Designing an antibody against a DUF1330 domain-containing protein

The surface this antibody covers, on a DUF1330 domain-containing protein from Chloroflexota, spans a helical stretch, parts of several strands, and loops rich in charged residues. The binder is an Fv, made of a heavy and a light variable domain.

Target sequence: MPVYSISSIDVKDWEAYQKYMKLVPSVIKKFGGKYLVRGGEILSDSTSWKPKRVVILEFPTIKDMNNFRDSEDYKPVAEIRLKASESESFVVQGIN

Starting design: VH: QVQLVQSGAEVKKPGSSVKVSCKASGYTRSTYAISWVRQAPGQGLEYLGYIIPYYVYTNYNEKFKGRVTITADKSTSTAYMELSSLRSEDTAVYYCARSNPDPFGGQSLQVWGQGTMVTVSS VL: DVVMTQSPLSLPVTLGQPASISCRSSQSLVDVLGDTYLNWFQQRPGQSPRRLIYKGSNRDSGVPDRFSGSGSGTDFTLKISRVEAEDVGVYYCMQNFEDLPTFGQGTKLEIK

All structures here are computed models, and all binding outcomes are predictions drawn from them rather than measurements. Binder residues are marked heavy or light and numbered sequentially along each chain. Each variant is built on, and compared with, the current lead: the best design so far, initially the starting design.

1. Is predicted binding gained or reduced with heavy R98Q? Result: Reduced. Heavy R98, at the base of CDR-H3, forms a salt bridge with target E41. Glutamine lacks the positive charge for that pairing, which may explain the loss, although the variant cannot be placed reliably on the target. Arginine stays.

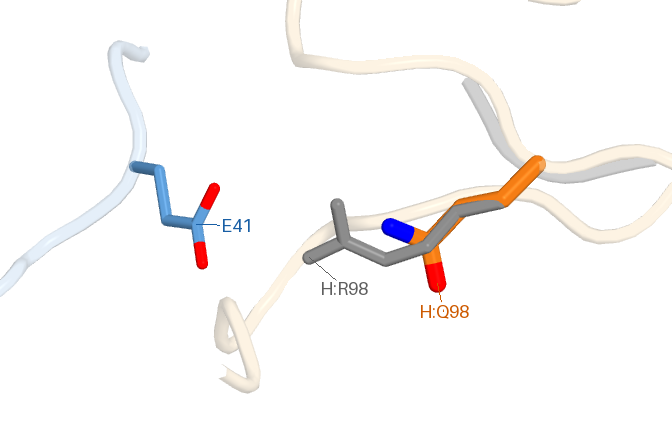
Heavy R98Q is overlaid on the earlier pose near target E41, with the old side chain gray, the new one orange and the target blue. Dashes in these pictures mark polar contacts in a single prediction; the text follows the consensus of the predictions, so the two can differ.

2. Up, down or flat: where do heavy Y54K and light V32R together send predicted binding? Result: Down. Heavy Y54 in CDR-H2 rests against target K52, while light V32 in CDR-L1 grazes target S26 and K29. Both changes put positive charge near a target lysine, so repulsion is plausible. The new pose is uncertain, however, and neither change can be blamed alone. Both are dropped.

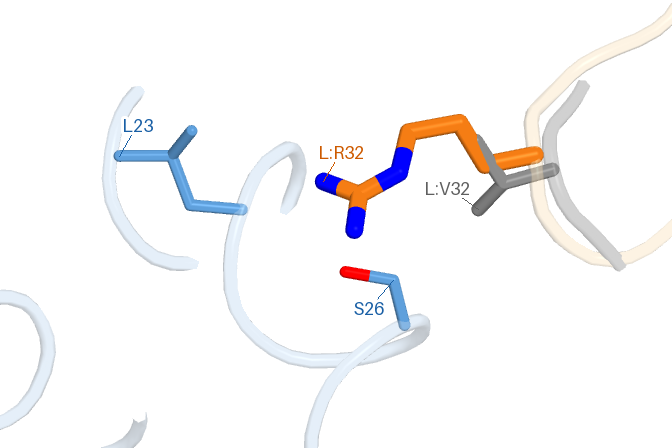
Light V32R is overlaid on the earlier pose, with target L23 and S26.

3. What does heavy P103G do to binding? Result: It greatly boosts predicted binding. The proline in CDR-H3 lies against target M21 and R38, whereas glycine makes a backbone-to-backbone hydrogen bond with target R38. Glycine has the flexibility and the backbone NH that proline lacks, which probably lets the loop meet this strand. Light V32 also settles against target P25. This variant becomes the current lead.

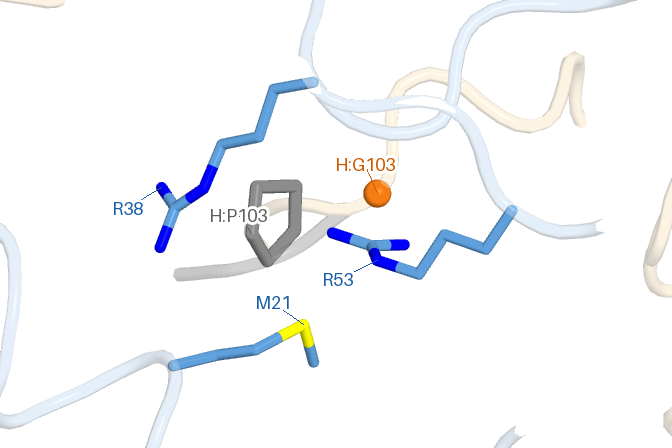
Heavy P103G is shown with target M21, R38 and R53.

4. Does binding go down after heavy R29N? Result: No, the prediction stays about level. Heavy R29 in CDR-H1 forms a salt bridge with target D45, leans on target K50 and hydrogen-bonds to the backbone of target P51. Asparagine only brushes target E41 and I42. A new hydrogen bond from heavy Y54 to target D10 may offset the loss. The current lead stands.

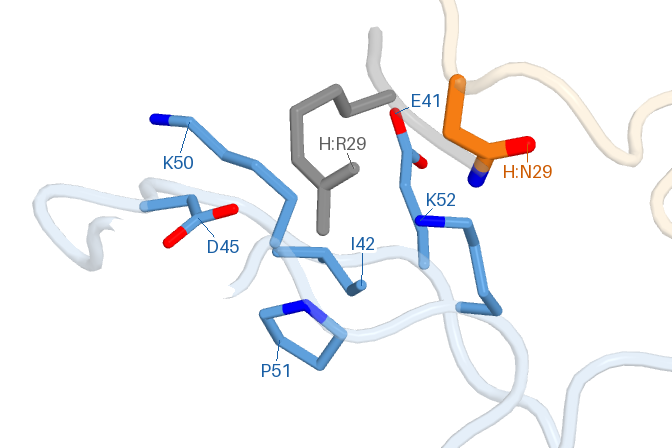
Heavy R29N is shown with target E41, I42, D45, K50, P51 and K52.

5. Does heavy Y57F strengthen or weaken modelled binding? Result: Neither; it is essentially unchanged. The tyrosine in CDR-H2 sits against target W14, and phenylalanine keeps that contact while also touching target E15. The hydroxyl therefore seems dispensable, but removing it brings no clear benefit, and tyrosine stays.

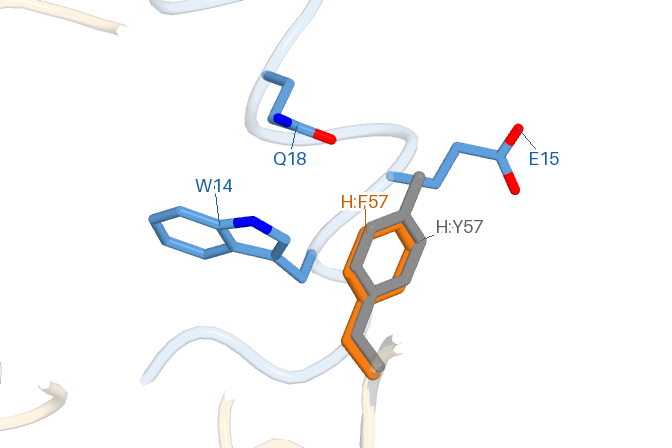
Heavy Y57F is shown with target W14, E15 and Q18.

6. Is predicted binding up, down or flat with heavy R29E? Result: Flat. Glutamate gives up the arginine's contacts with target D45, K50 and P51 and finds no lasting partner, while light V32 loses its contact with target S26. Since even a charge reversal is tolerated, this salt bridge appears to contribute little. The change is not kept.

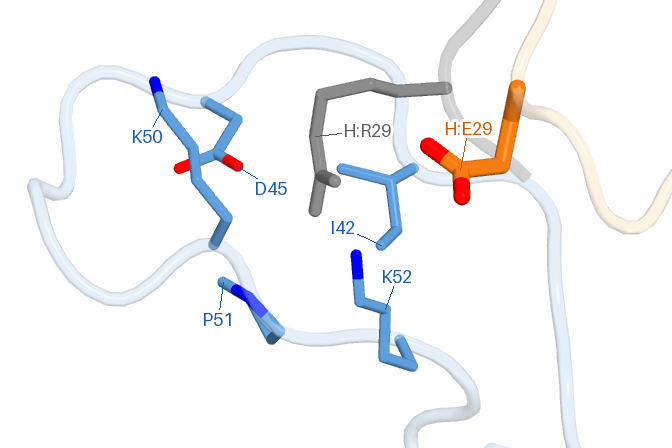
Heavy R29E is shown with target I42, D45, K50, P51 and K52.

7. How do heavy S30G and light D99L together affect binding? Result: They erode predicted binding. Heavy S30 only skims target E41 and I42, and glycine makes no stable contact. In CDR-L3, light D99 hydrogen-bonds to target Q18, which leucine can only lean against. Losing that polar pairing is a plausible cost, though glycine may also loosen CDR-H1. Heavy Y54 gains contact with target K52, but the pair is dropped.

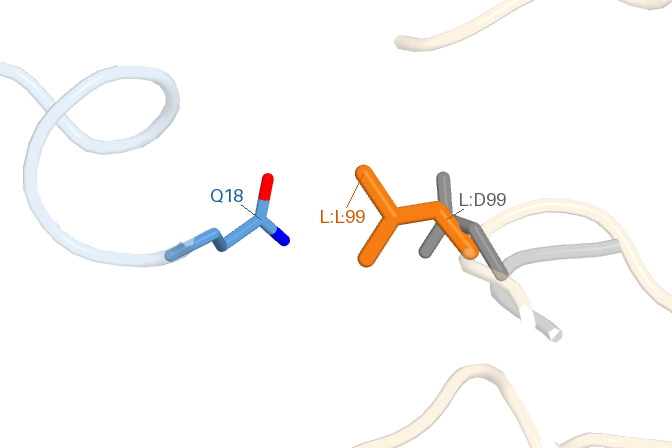
Light D99L is shown with target Q18.

8. After heavy T31P, does binding fall? Result: No, it is predicted to rise. Neither threonine nor proline at this CDR-H1 position holds on to the target. Nearby, however, heavy R29 gains contact with target I42 and a hydrogen bond to the backbone of target K50. Proline restricts backbone motion, so it may steady the loop in a useful shape. This variant becomes the current lead.

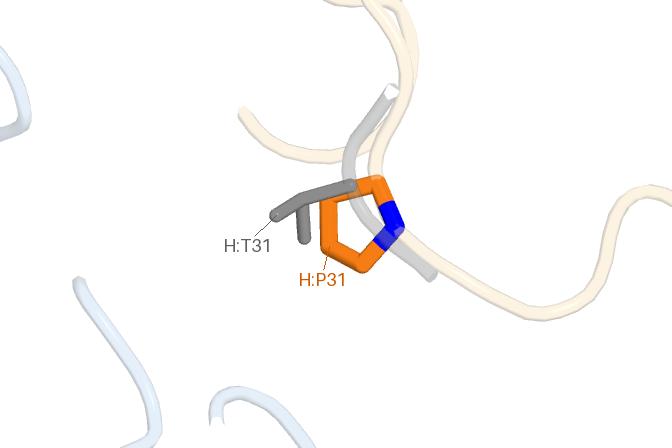
Heavy T31P is shown with no target residue close enough to draw.

9. With that proline in place, is predicted binding gained or reduced by heavy R29N? Result: Neither; it is about the same. Asparagine keeps the contact with target I42 but loses those with target D45, K50 and P51. Again, a well-connected side chain proves replaceable in the model, which the contacts alone do not explain. Arginine stays.

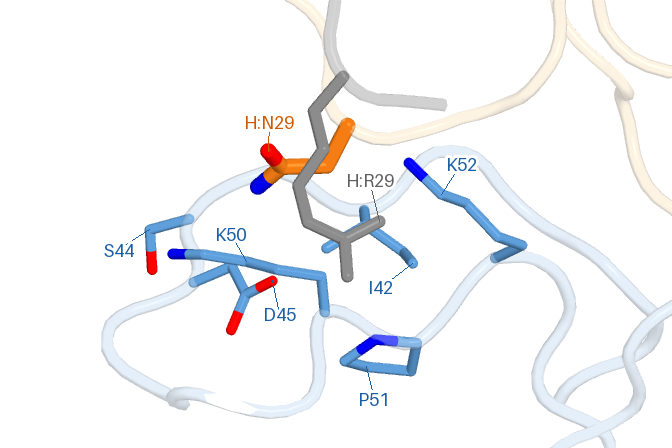
Heavy R29N is shown with target I42, S44, D45, K50, P51 and K52.

10. Up, down or flat: how does heavy F104Y affect computed binding? Result: Flat. Either ring at this CDR-H3 position lies against target K22, whose long side chain offers a nonpolar surface. The added hydroxyl finds no evident partner, and the current lead is unchanged.

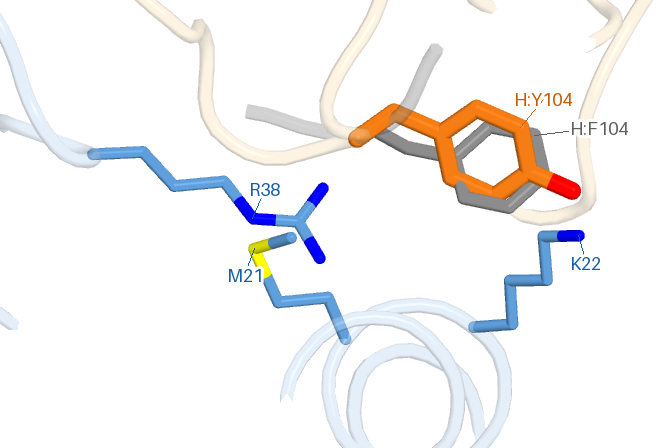
Heavy F104Y is shown with target M21, K22 and R38.

11. Briefly, what does heavy Y55I do to binding? Result: It weakens predicted binding. The tyrosine in CDR-H2 covers target V11 and W14, while isoleucine reaches only the tryptophan. A broad ring probably fits this hydrophobic patch better than a short, branched side chain. A new contact between heavy P31 and target K52 does not make up the difference, so tyrosine stays.

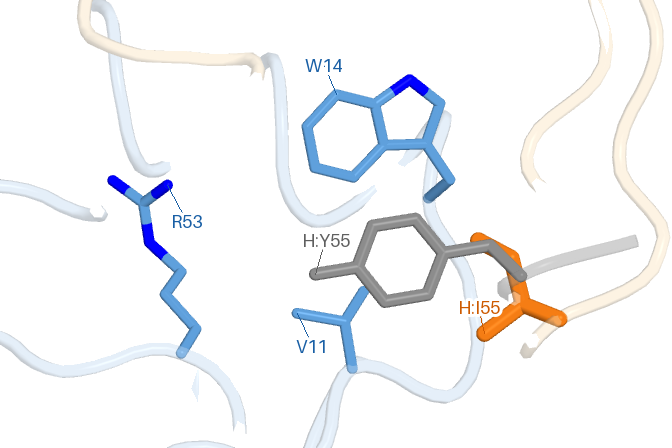
Heavy Y55I is shown with target V11, W14 and R53.

12. Does binding drop when heavy N100V and heavy F104Y come together? Result: No, the prediction goes up. In CDR-H3, valine trades the asparagine's hydrogen bond to target E41 for packing against the same residue, and heavy Y104 stays on target K22. Between them, heavy P101 now touches target W14 and hydrogen-bonds through its backbone to target R53, while heavy D102 meets target G39. Because heavy F104Y alone is neutral, valine is the likely driver, perhaps by reseating the loop. Both changes enter the current lead.

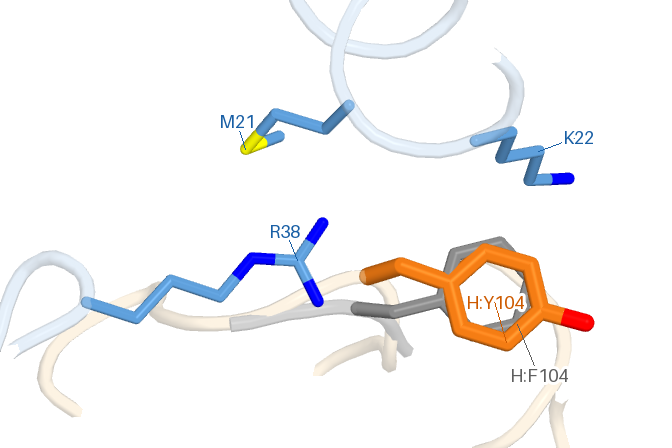
Heavy F104Y, from the paired variant, is shown with target M21, K22 and R38.

13. Is modelled binding gained or reduced with light E98Y? Result: Neither; it hardly moves. This CDR-L3 position makes no persistent target contact with either side chain, which probably explains its tolerance. Heavy Y104 picks up target M21 without clear benefit, and the change is left behind.

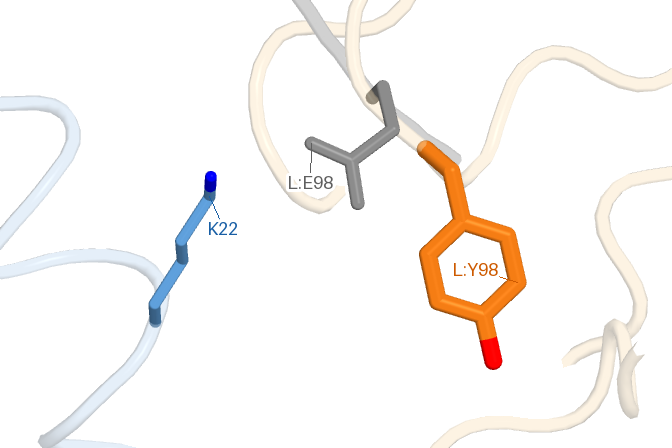
Light E98Y is shown with target K22.

14. Does heavy G103P move predicted binding up or down, or leave it flat? Result: Down. The restored proline touches target R38 but loses the backbone hydrogen bond to it. Heavy P101 also loses its bond to target R53, heavy D102 leaves target G39, and heavy Y27 leaves target L43. This supports the idea that glycine helps CDR-H3 fit the target, and glycine stays.

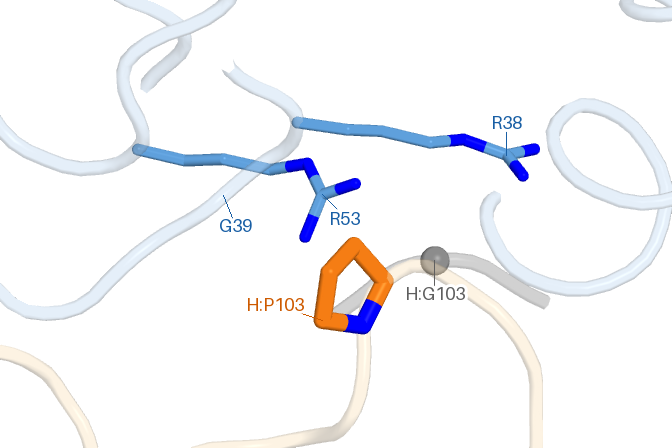
Heavy G103P is shown with target R38, G39 and R53.

15. What do heavy R29T and light D99S together do to binding? Result: They sharply erode predicted binding. Threonine keeps none of the arginine's contacts around target D45, and serine touches target E15 in place of the hydrogen bond to target Q18. The pose shifts, and heavy Y27, P101 and D102 lose their links to target L43, R53 and G39, respectively. Earlier tolerance at heavy position 29 casts suspicion on light D99S, but no variant isolates it. Neither change is kept.

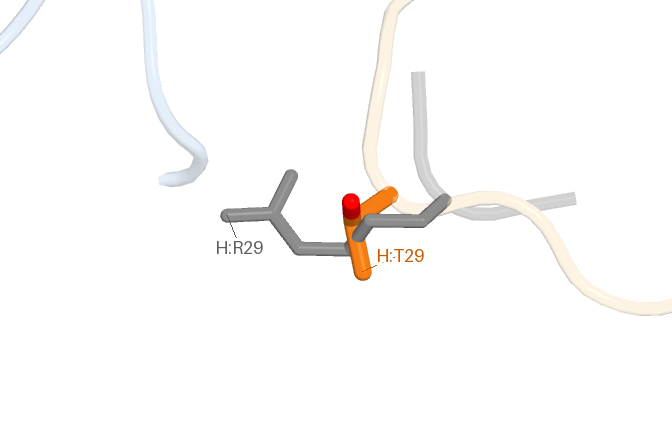
Heavy R29T is shown with the old binder overlaid on the new pose and no target residue close enough to draw.

16. Does binding go down after heavy Y57K? Result: Yes, it is predicted to fall steeply. Tyrosine rests on target W14 and E15; lysine still touches the first and forms a salt bridge with the second. Elsewhere, heavy Y54, P101 and D102 lose their links to target K52, R53 and G39, respectively. Since phenylalanine is tolerated here, the ring seems to support the interface in a way a charge pair cannot. Tyrosine stays.

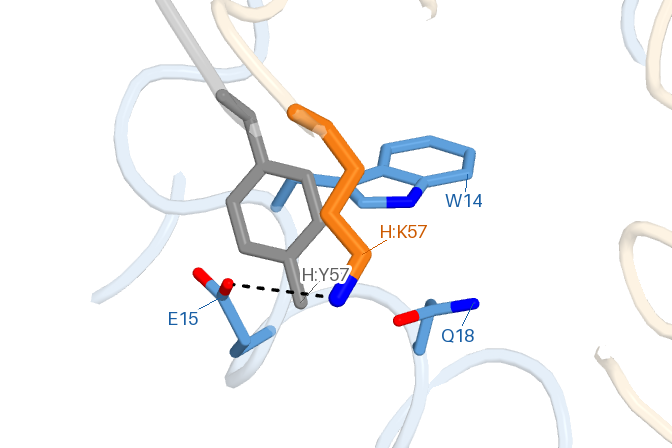
Heavy Y57K is shown with target W14, E15 and Q18.

17. Is predicted binding gained or reduced with heavy R29F plus heavy Y57L? Result: Greatly reduced. The pair removes the arginine beside target D45 and the ring on target W14 and E15. No trustworthy pose emerges, so the new contacts are unknown. Loss of the ring would fit the lysine result, although a bulky phenylalanine at heavy position 29 could also contribute. Both changes are dropped.

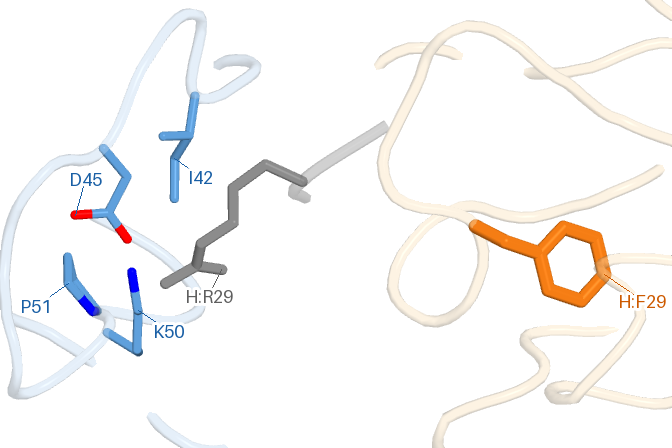
Heavy R29F is overlaid on the earlier pose, with target I42, D45, K50 and P51.

The best design overall is variant 12, which carries heavy T31P, N100V, P103G and F104Y. Its predicted binding is far better than that of the starting design, and its interface is modelled with confidence.

Final design: VH: QVQLVQSGAEVKKPGSSVKVSCKASGYTRSPYAISWVRQAPGQGLEYLGYIIPYYVYTNYNEKFKGRVTITADKSTSTAYMELSSLRSEDTAVYYCARSVPDGYGGQSLQVWGQGTMVTVSS VL: DVVMTQSPLSLPVTLGQPASISCRSSQSLVDVLGDTYLNWFQQRPGQSPRRLIYKGSNRDSGVPDRFSGSGSGTDFTLKISRVEAEDVGVYYCMQNFEDLPTFGQGTKLEIK

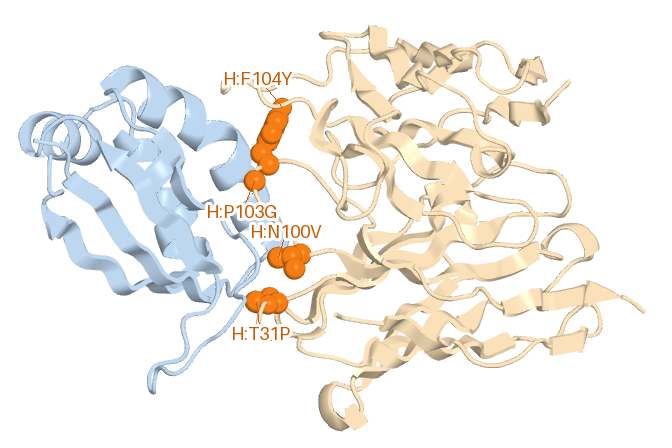
The final complex shows the target in pale blue and the binder in pale orange, with side chains that differ from the start as orange spheres.

What does this target want from a binder? The predictions favor a CDR-H3 whose backbone can bond to target R38 and R53, with glycine at heavy 103 and valine at heavy 100. They favor arginine at heavy 98 opposite target E41, aromatic rings at heavy 55 and 57 against target W14, and proline at heavy 31, probably for loop shape. Aspartate at light 99, facing target Q18, also looks worth keeping, though that evidence comes only from paired changes.

There is more freedom at heavy 29, which accepts asparagine or glutamate, at heavy 104, which takes phenylalanine or tyrosine, and at light 98. The predictions argue against proline at heavy 103, against removing the charge at heavy 98 or the rings beside target W14, and, more tentatively, against adding positive charge at heavy 54 and light 32, near the target's lysines.